The target is the bacterial protein uS10, a component of the small ribosomal subunit. Its site spans exposed strands, an adjoining proline-containing loop and one face of a helix.

Target sequence: MPKAKTKKETPKARTKKIAEKDAPVSKLRIRVRAYEYKILDISAKQIIDTAIRYDANVLGPIPLPTEIKKYTVNRASFVYKNAREQFEMRIHKRLIDIVNPTQKLIESLTNLSLPSGVNIDVKLI

The starting binder, a three-helix miniprotein of 66 residues: GEEEFEKLIEIYEETMPEIIEILKEEPGMSEEEFEDSVQYLEKILDLYKQGLFDEVYELYLEFFRQ

Predicted complex (target, then binder):
Amino acid sequence: MPKAKTKKETPKARTKKIAEKDAPVSKLRIRVRAYEYKILDISAKQIIDTAIRYDANVLGPIPLPTEIKKYTVNRASFVYKNAREQFEMRIHKRLIDIVNPTQKLIESLTNLSLPSGVNIDVKLI
Amino acid sequence: GEEEFEKLIEIYEETMPEIIEILKEEPGMSEEEFEDSVQYLEKILDLYKQGLFDEVYELYLEFFRQ
Repeated sequence: MPKAKTKKETPKARTKKIAEKDAPVSKLRIRVRAYEYKILDISAKQIIDTAIRYDANVLGPIPLPTEIKKYTVNRASFVYKNAREQFEMRIHKRLIDIVNPTQKLIESLTNLSLPSGVNIDVKLI
Repeated sequence: GEEEFEKLIEIYEETMPEIIEILKEEPGMSEEEFEDSVQYLEKILDLYKQGLFDEVYELYLEFFRQ
């Protein structure tokens, strides 16, 4: 029985989608981020395969360095030894550019079903 | 068309410096990782210039195979 919903922050946001305007864009620049590289690469591959299916041209995927986020709870000078909450999180990232995306591709990417735990940031250029 | 293909290559060549700048600014990018990423991108561009789209797709598959 899940009880912990007093919640605060869900640890991972599963998001997708985003702004799809009607105006054509010259490039999409997509950053894909996840705490697990396997789901990251599954998602990146889905994006690339979708783009190729619509005859778009892809530059990437480029591995970006793993981001380490530190969440510190150290207001005391003592270190917890039973460290259930030690506090580096590794975020794996990929960069994908898609050149001359069609409107159909943008709609398809918006509807793309991605695994939980993947965050996608799309910049339209 | 052939004009369309040349425009694609121009866009890639214009985009490469933008991506290189992103890589330079990325926190934690090592010099080796940077050079590997640039070589990978240059290989992709070279295959596109040759019209070898199937080979580009094989590079993508290779990237995901680890």

Every structure and binding outcome here comes from computation rather than experiment. Substitutions are always in the binder, and each trial is compared with the parent, the best design so far.

Trial 1 combines Leu41→Ile, Tyr60→Ser and Phe64→Val, and predicted affinity decreases sharply. In the parent, Leu41 touches target Leu59 and Ile62, while both aromatic rings cover target Ile48 and Pro61. The variant cannot be placed reliably. Lost nonpolar coverage is a plausible cause, but no single substitution can be blamed.

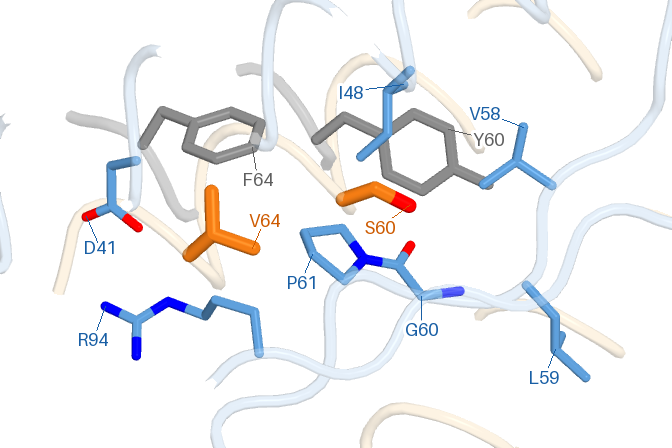
Phe64→Val and Tyr60→Ser overlaid on the parent's pose near target Ile48 and Pro61, with old side chains gray, new ones orange and target residues blue. In every panel, a dashed line is a polar contact in that particular model; the discussion ignores those that don't recur across predictions.

Trial 2, Glu33→Met with Tyr60→Gln and Leu61→Met, is predicted to strengthen binding greatly. On helix 2, Glu33 only grazes the target loop, whereas methionine lies along its Pro63, Leu64 and Pro65. On helix 3, Gln60 gives up tyrosine's packing against target Ile48 and Ile52 but hydrogen-bonds to the backbone of target Gly60 as well as Val58. Met61 settles against target Lys45. The credit cannot be divided, and all three carry forward.

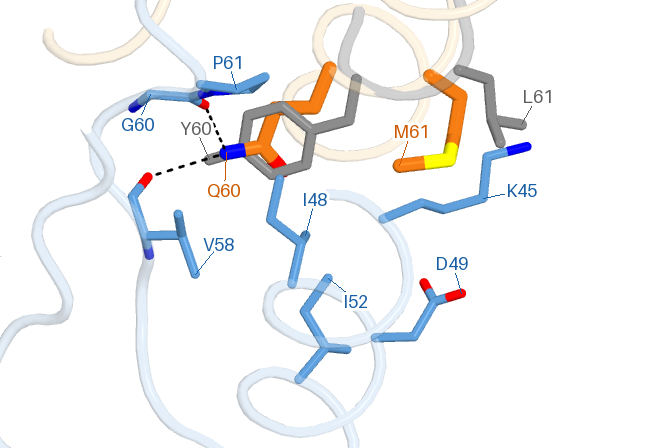
Tyr60→Gln and Leu61→Met near target Lys45, Val58 and Gly60.

Trial 3 introduces Ile19→Asn, Tyr48→Arg and Phe64→Arg, a set computed to be strongly unfavorable. Position 19 trades target Leu59 and Asp97 for Ile62, neither arginine finds a lasting partner, and the binder shifts. These polar groups probably make poor replacements for packed aliphatic and aromatic side chains.

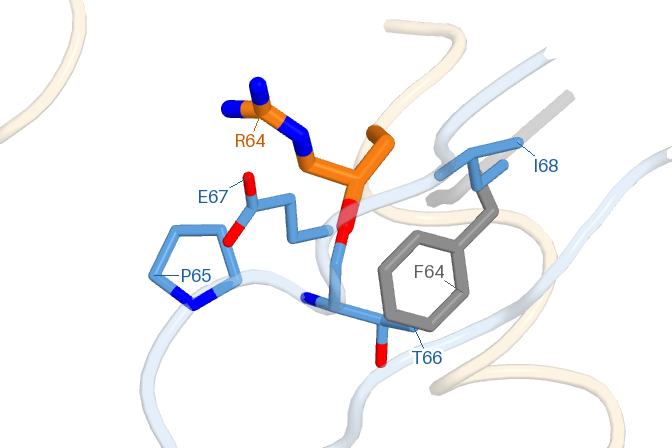
Phe64→Arg in the variant's pose, near target Pro65, Thr66, Glu67 and Ile68.

In trial 4, Phe63→Glu is predicted to weaken binding severely. The ring rests against target Pro61, Pro63 and Arg94, while glutamate merely brushes target Thr66 in a different binding arrangement. Prolines stack well with aromatic faces, which a carboxylate cannot supply.

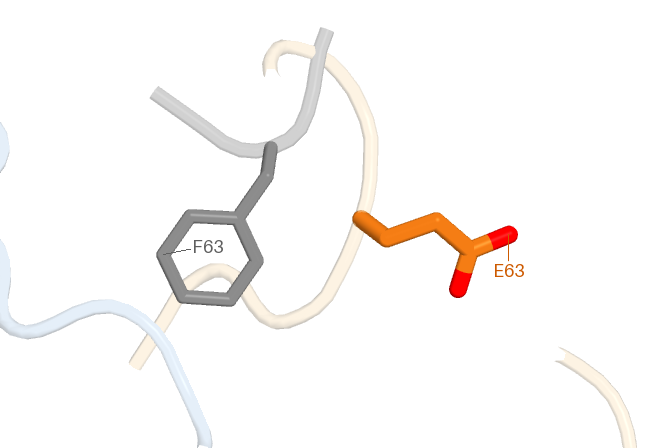
Phe63→Glu in the variant's pose, with no target residue close enough to draw.

Trial 5 makes Glu26→Gly, and predicted affinity falls steeply. This loop glutamate forms salt bridges with target Arg31 and Lys93 and leans on target Leu64 and Pro65. Glycine retains almost none of that and may also loosen the binder's loop.

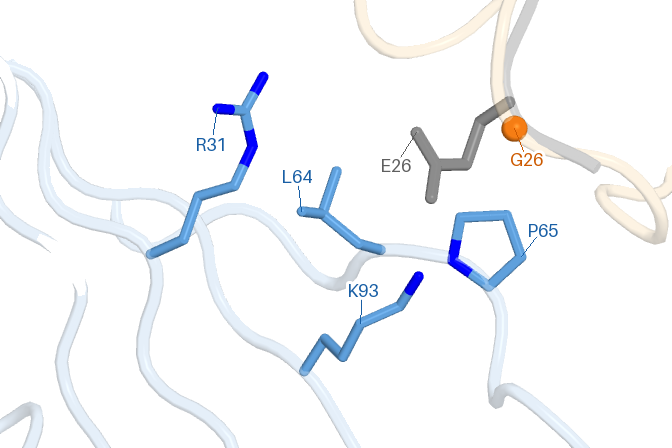
Glu26→Gly near target Arg31, Leu64, Pro65 and Lys93.

Trial 6, Met33→Gln, leaves predicted affinity about the same. Glutamine loses packing with target Leu64 but keeps Pro65 and hydrogen-bonds to the Pro63 backbone, apparently an even trade. The parent keeps methionine.

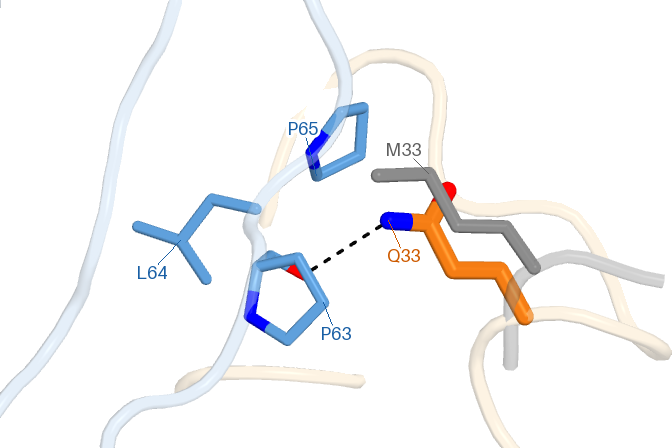
Met33→Gln beside target Pro63, Leu64 and Pro65.

With Met61→Leu, Phe63→Tyr and Phe64→Leu, the trial 7 variant is predicted to bind more weakly. Leu61 still meets target Lys45, but Tyr63 loses target Pro61 and Arg94, and Leu64 loses target Ile48. The thinner packing may outweigh new hydrogen bonds from binder Tyr40 to the target backbone.

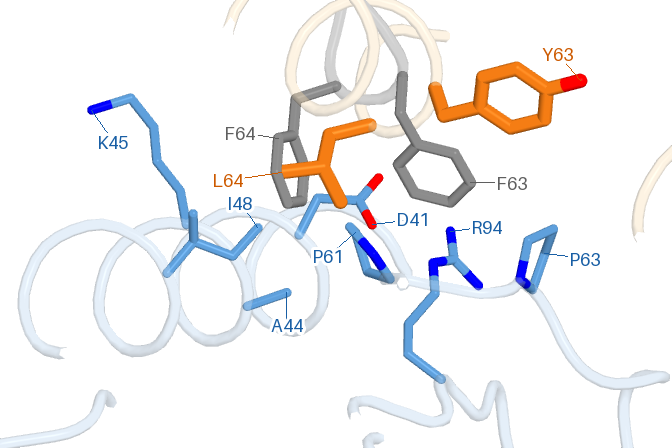
Phe64→Leu and Phe63→Tyr near target Ile48, Pro61, Pro63 and Arg94.

Trial 8 brings together Glu26→Ile, Tyr40→Phe and Phe64→Glu, which are expected to hurt greatly. No dependable complex emerges. The set removes a salt-bridging carboxylate and puts charge where a ring sat beside target Asp41, Ala44 and Ile48; either could be costly.

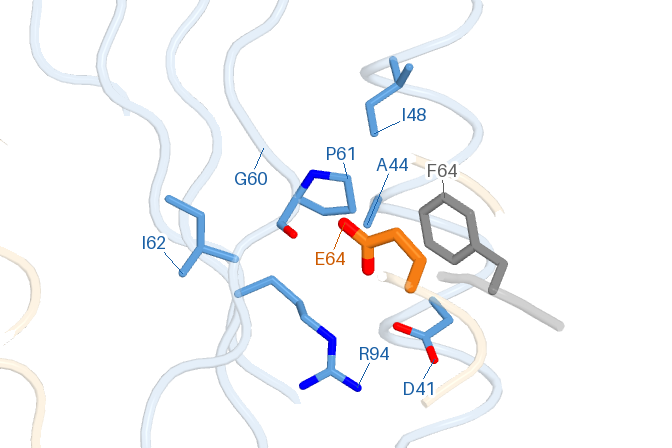
Phe64→Glu overlaid on the parent's pose near target Asp41, Ala44 and Ile48.

Met33→Phe, in trial 9, is computed to be unfavorable. Both side chains touch target Pro63, Leu64 and Pro65, so the contacts do not explain the result. Since glutamine is tolerated, a flexible chain may suit this loop better than a rigid ring.

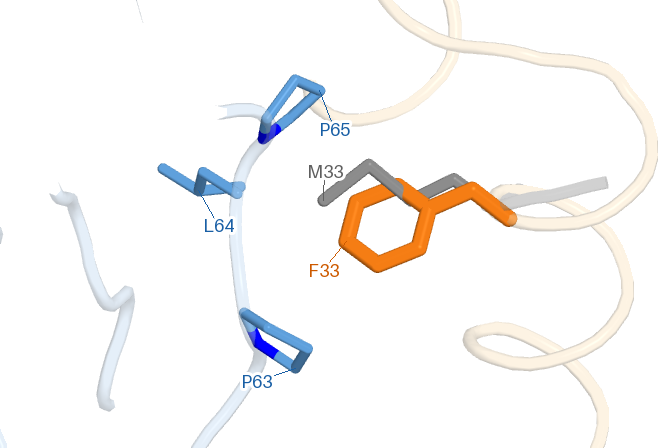
Met33→Phe beside target Pro63, Leu64 and Pro65.

Trial 10 tests Ile19→Arg, and predicted affinity decreases drastically. Isoleucine, on helix 1, fits against target Leu59 and Asp97, whereas the variant has no trustworthy placement. Despite the nearby aspartate, the space probably calls for a compact nonpolar group.

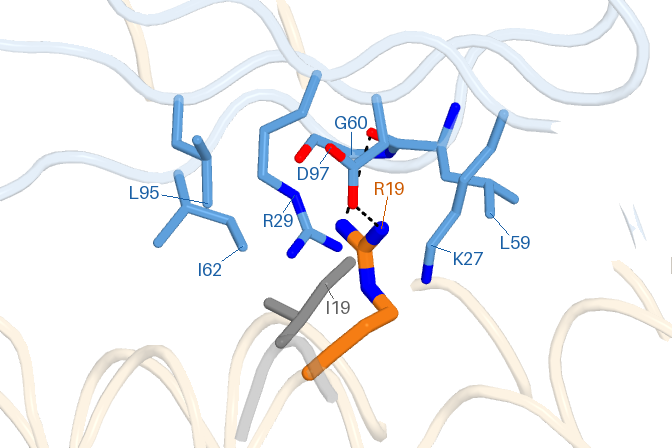
Ile19→Arg near target Leu59, Ile62, Leu95 and Asp97.

Trial 11, Gln60→Asn, is predicted to weaken binding substantially. The shorter amide keeps its hydrogen bond to the target Gly60 backbone but loses the one to Val58. The binder shifts, and its Phe63 leaves target Pro61, suggesting that reach matters at position 60.

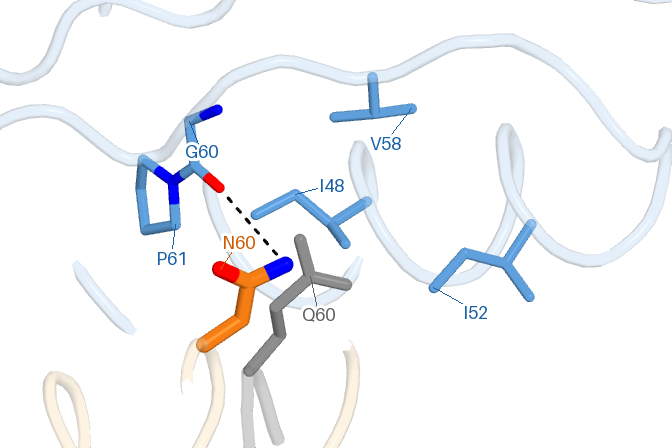
Gln60→Asn near target Val58, Gly60 and Pro61.

In trial 12, Pro17→Lys increases predicted affinity. Neither residue makes a persistent target contact, but binder Thr15, Ile22 and Tyr40 gain packing with target Asp97, Leu95 and Ile62, respectively. Proline disrupts helical hydrogen bonding, so its removal may let helix 1 sit better. Lys17 carries forward.

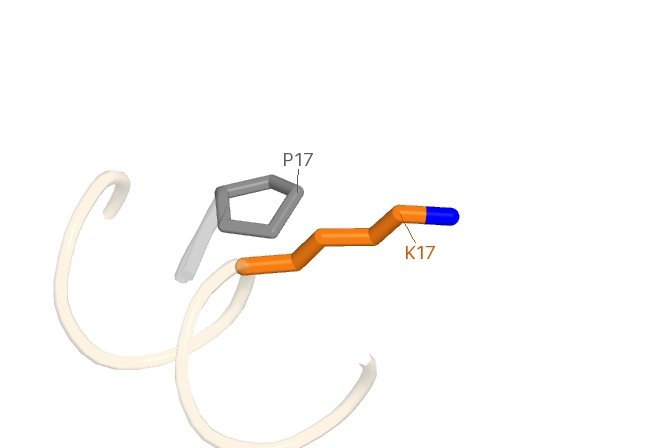
Pro17→Lys, with no target residue close enough to draw.

Trial 13 combines Glu14→Arg, Tyr40→Phe and Tyr48→Gln and is computed to be roughly neutral. Position 14 hardly engages the target in either form. Phe40 retains only target Pro61, and Gln48 sheds tyrosine's packing while preserving the hydrogen bond to the target Val58 backbone. Those remaining contacts may suffice. The parent stands.

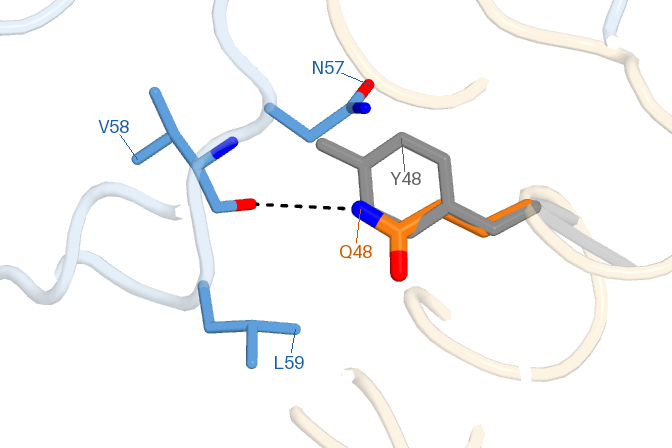
Tyr48→Gln beside target Asn57, Val58 and Leu59.

Carrying Ile11→Tyr, Ile22→Met and Phe64→Leu, the trial 14 variant is predicted to bind much more weakly. Tyr11 adds target Ser26 and Lys27 to its contacts, but Met22 loses target Arg29, and Leu64 again misses target Ile48. The echo of trial 7 points toward position 64 without isolating it.

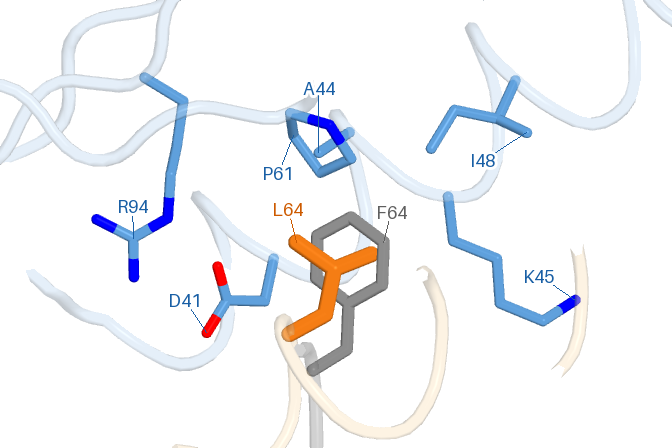
Phe64→Leu near target Ala44, Lys45, Ile48 and Pro61.

Trial 15, Ile44→Thr, makes little difference to predicted binding and is not kept. Both side chains only skim target Val58 and Leu59, which may explain why a smaller, polar residue is tolerated on this part of helix 2.

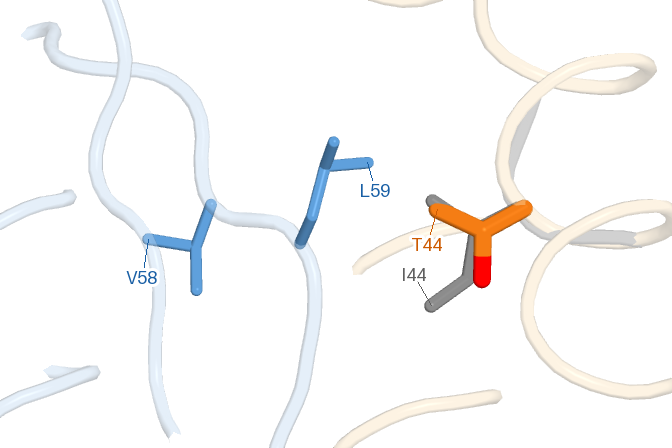
Ile44→Thr beside target Val58 and Leu59.

Trial 16 makes Tyr12→Leu, which is expected to help. This helix 1 position gives up its hydrogen bond and packing with target Asn57, keeps Val99 and picks up Leu59. Binder Leu8 now meets target Asn57, and binder Ile44 meets target Leu59. An aliphatic side chain seems to fit the nonpolar strand surface better, and Leu12 joins the parent.

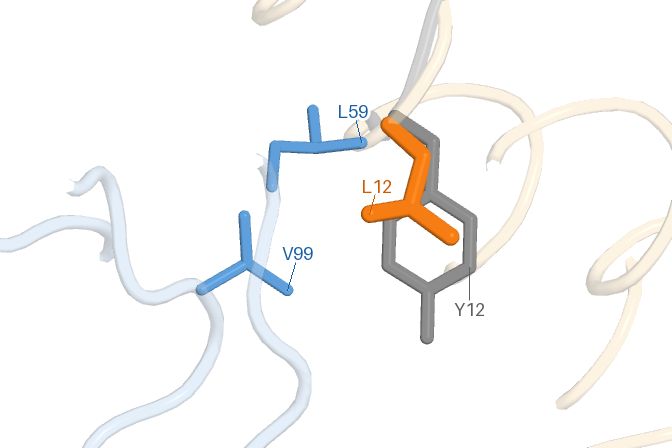
Tyr12→Leu near target Leu59 and Val99.

With Ile11→Gln in trial 17, predicted affinity is essentially unchanged. Glutamine stays against target Val99 and adds a hydrogen bond to Asn100, while binder Thr15 loses packing with target Lys27. The effects may cancel, and isoleucine remains.

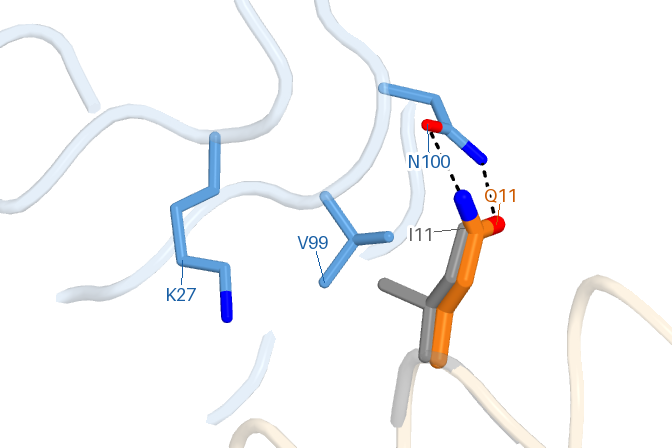
Ile11→Gln near target Lys27, Val99 and Asn100.

Trial 18, Gln60→Met, is computed to be about neutral and is not adopted. Methionine packs against target Val58 and Pro61 without glutamine's hydrogen bonds, and binder Tyr40 now bonds to the target Gly60 backbone. Alongside the asparagine result, this suggests that length and fit matter more than the amide itself.

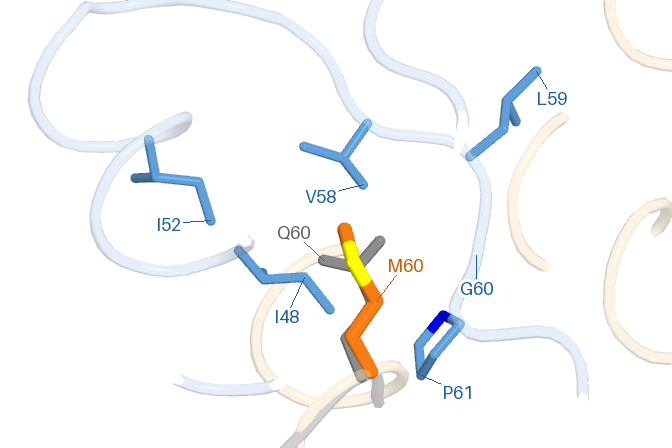
Gln60→Met near target Val58, Gly60 and Pro61.

The best design is the trial 16 variant, which carries Tyr12→Leu, Pro17→Lys, Glu33→Met, Tyr60→Gln and Leu61→Met. It is predicted to bind far more tightly than the start, through a confidently modelled interface.

Final sequence: GEEEFEKLIEILEETMKEIIEILKEEPGMSEEMFEDSVQYLEKILDLYKQGLFDEVYELQMEFFRQ

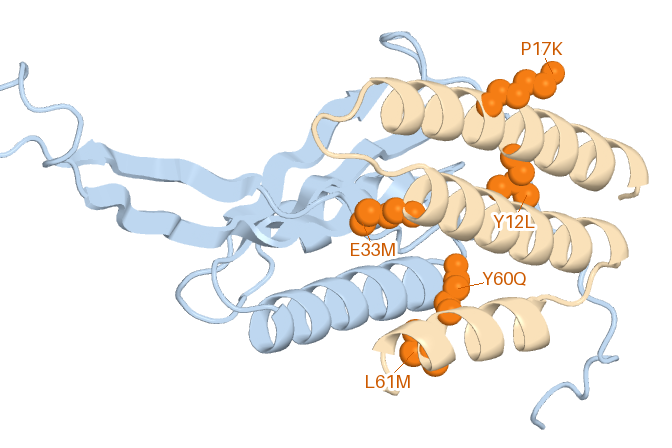
The final complex, with the target pale blue, the binder pale orange and side chains that differ from the start as orange spheres.

Against this target, the predictions favor aliphatic side chains at binder positions 12 and 19 over the strand surface around target Leu59, and a first helix without proline at 17. They favor glutamate at binder position 26, facing target Lys93, and long, flexible, uncharged residues, methionine or glutamine, at 33 and 60. Binder Phe63 suits the target's loop prolines, and Phe64 appears to suit its helix, although that position is never changed alone. Binder positions 11 and 44 tolerate the polar residues tried there singly.

The predictions argue against arginine at binder position 19, glutamate at 63, glycine at 26, phenylalanine at 33 and a shortened side chain at 60, and more tentatively against smaller or charged residues at 64. An added hydrogen bond does not by itself promise higher predicted affinity.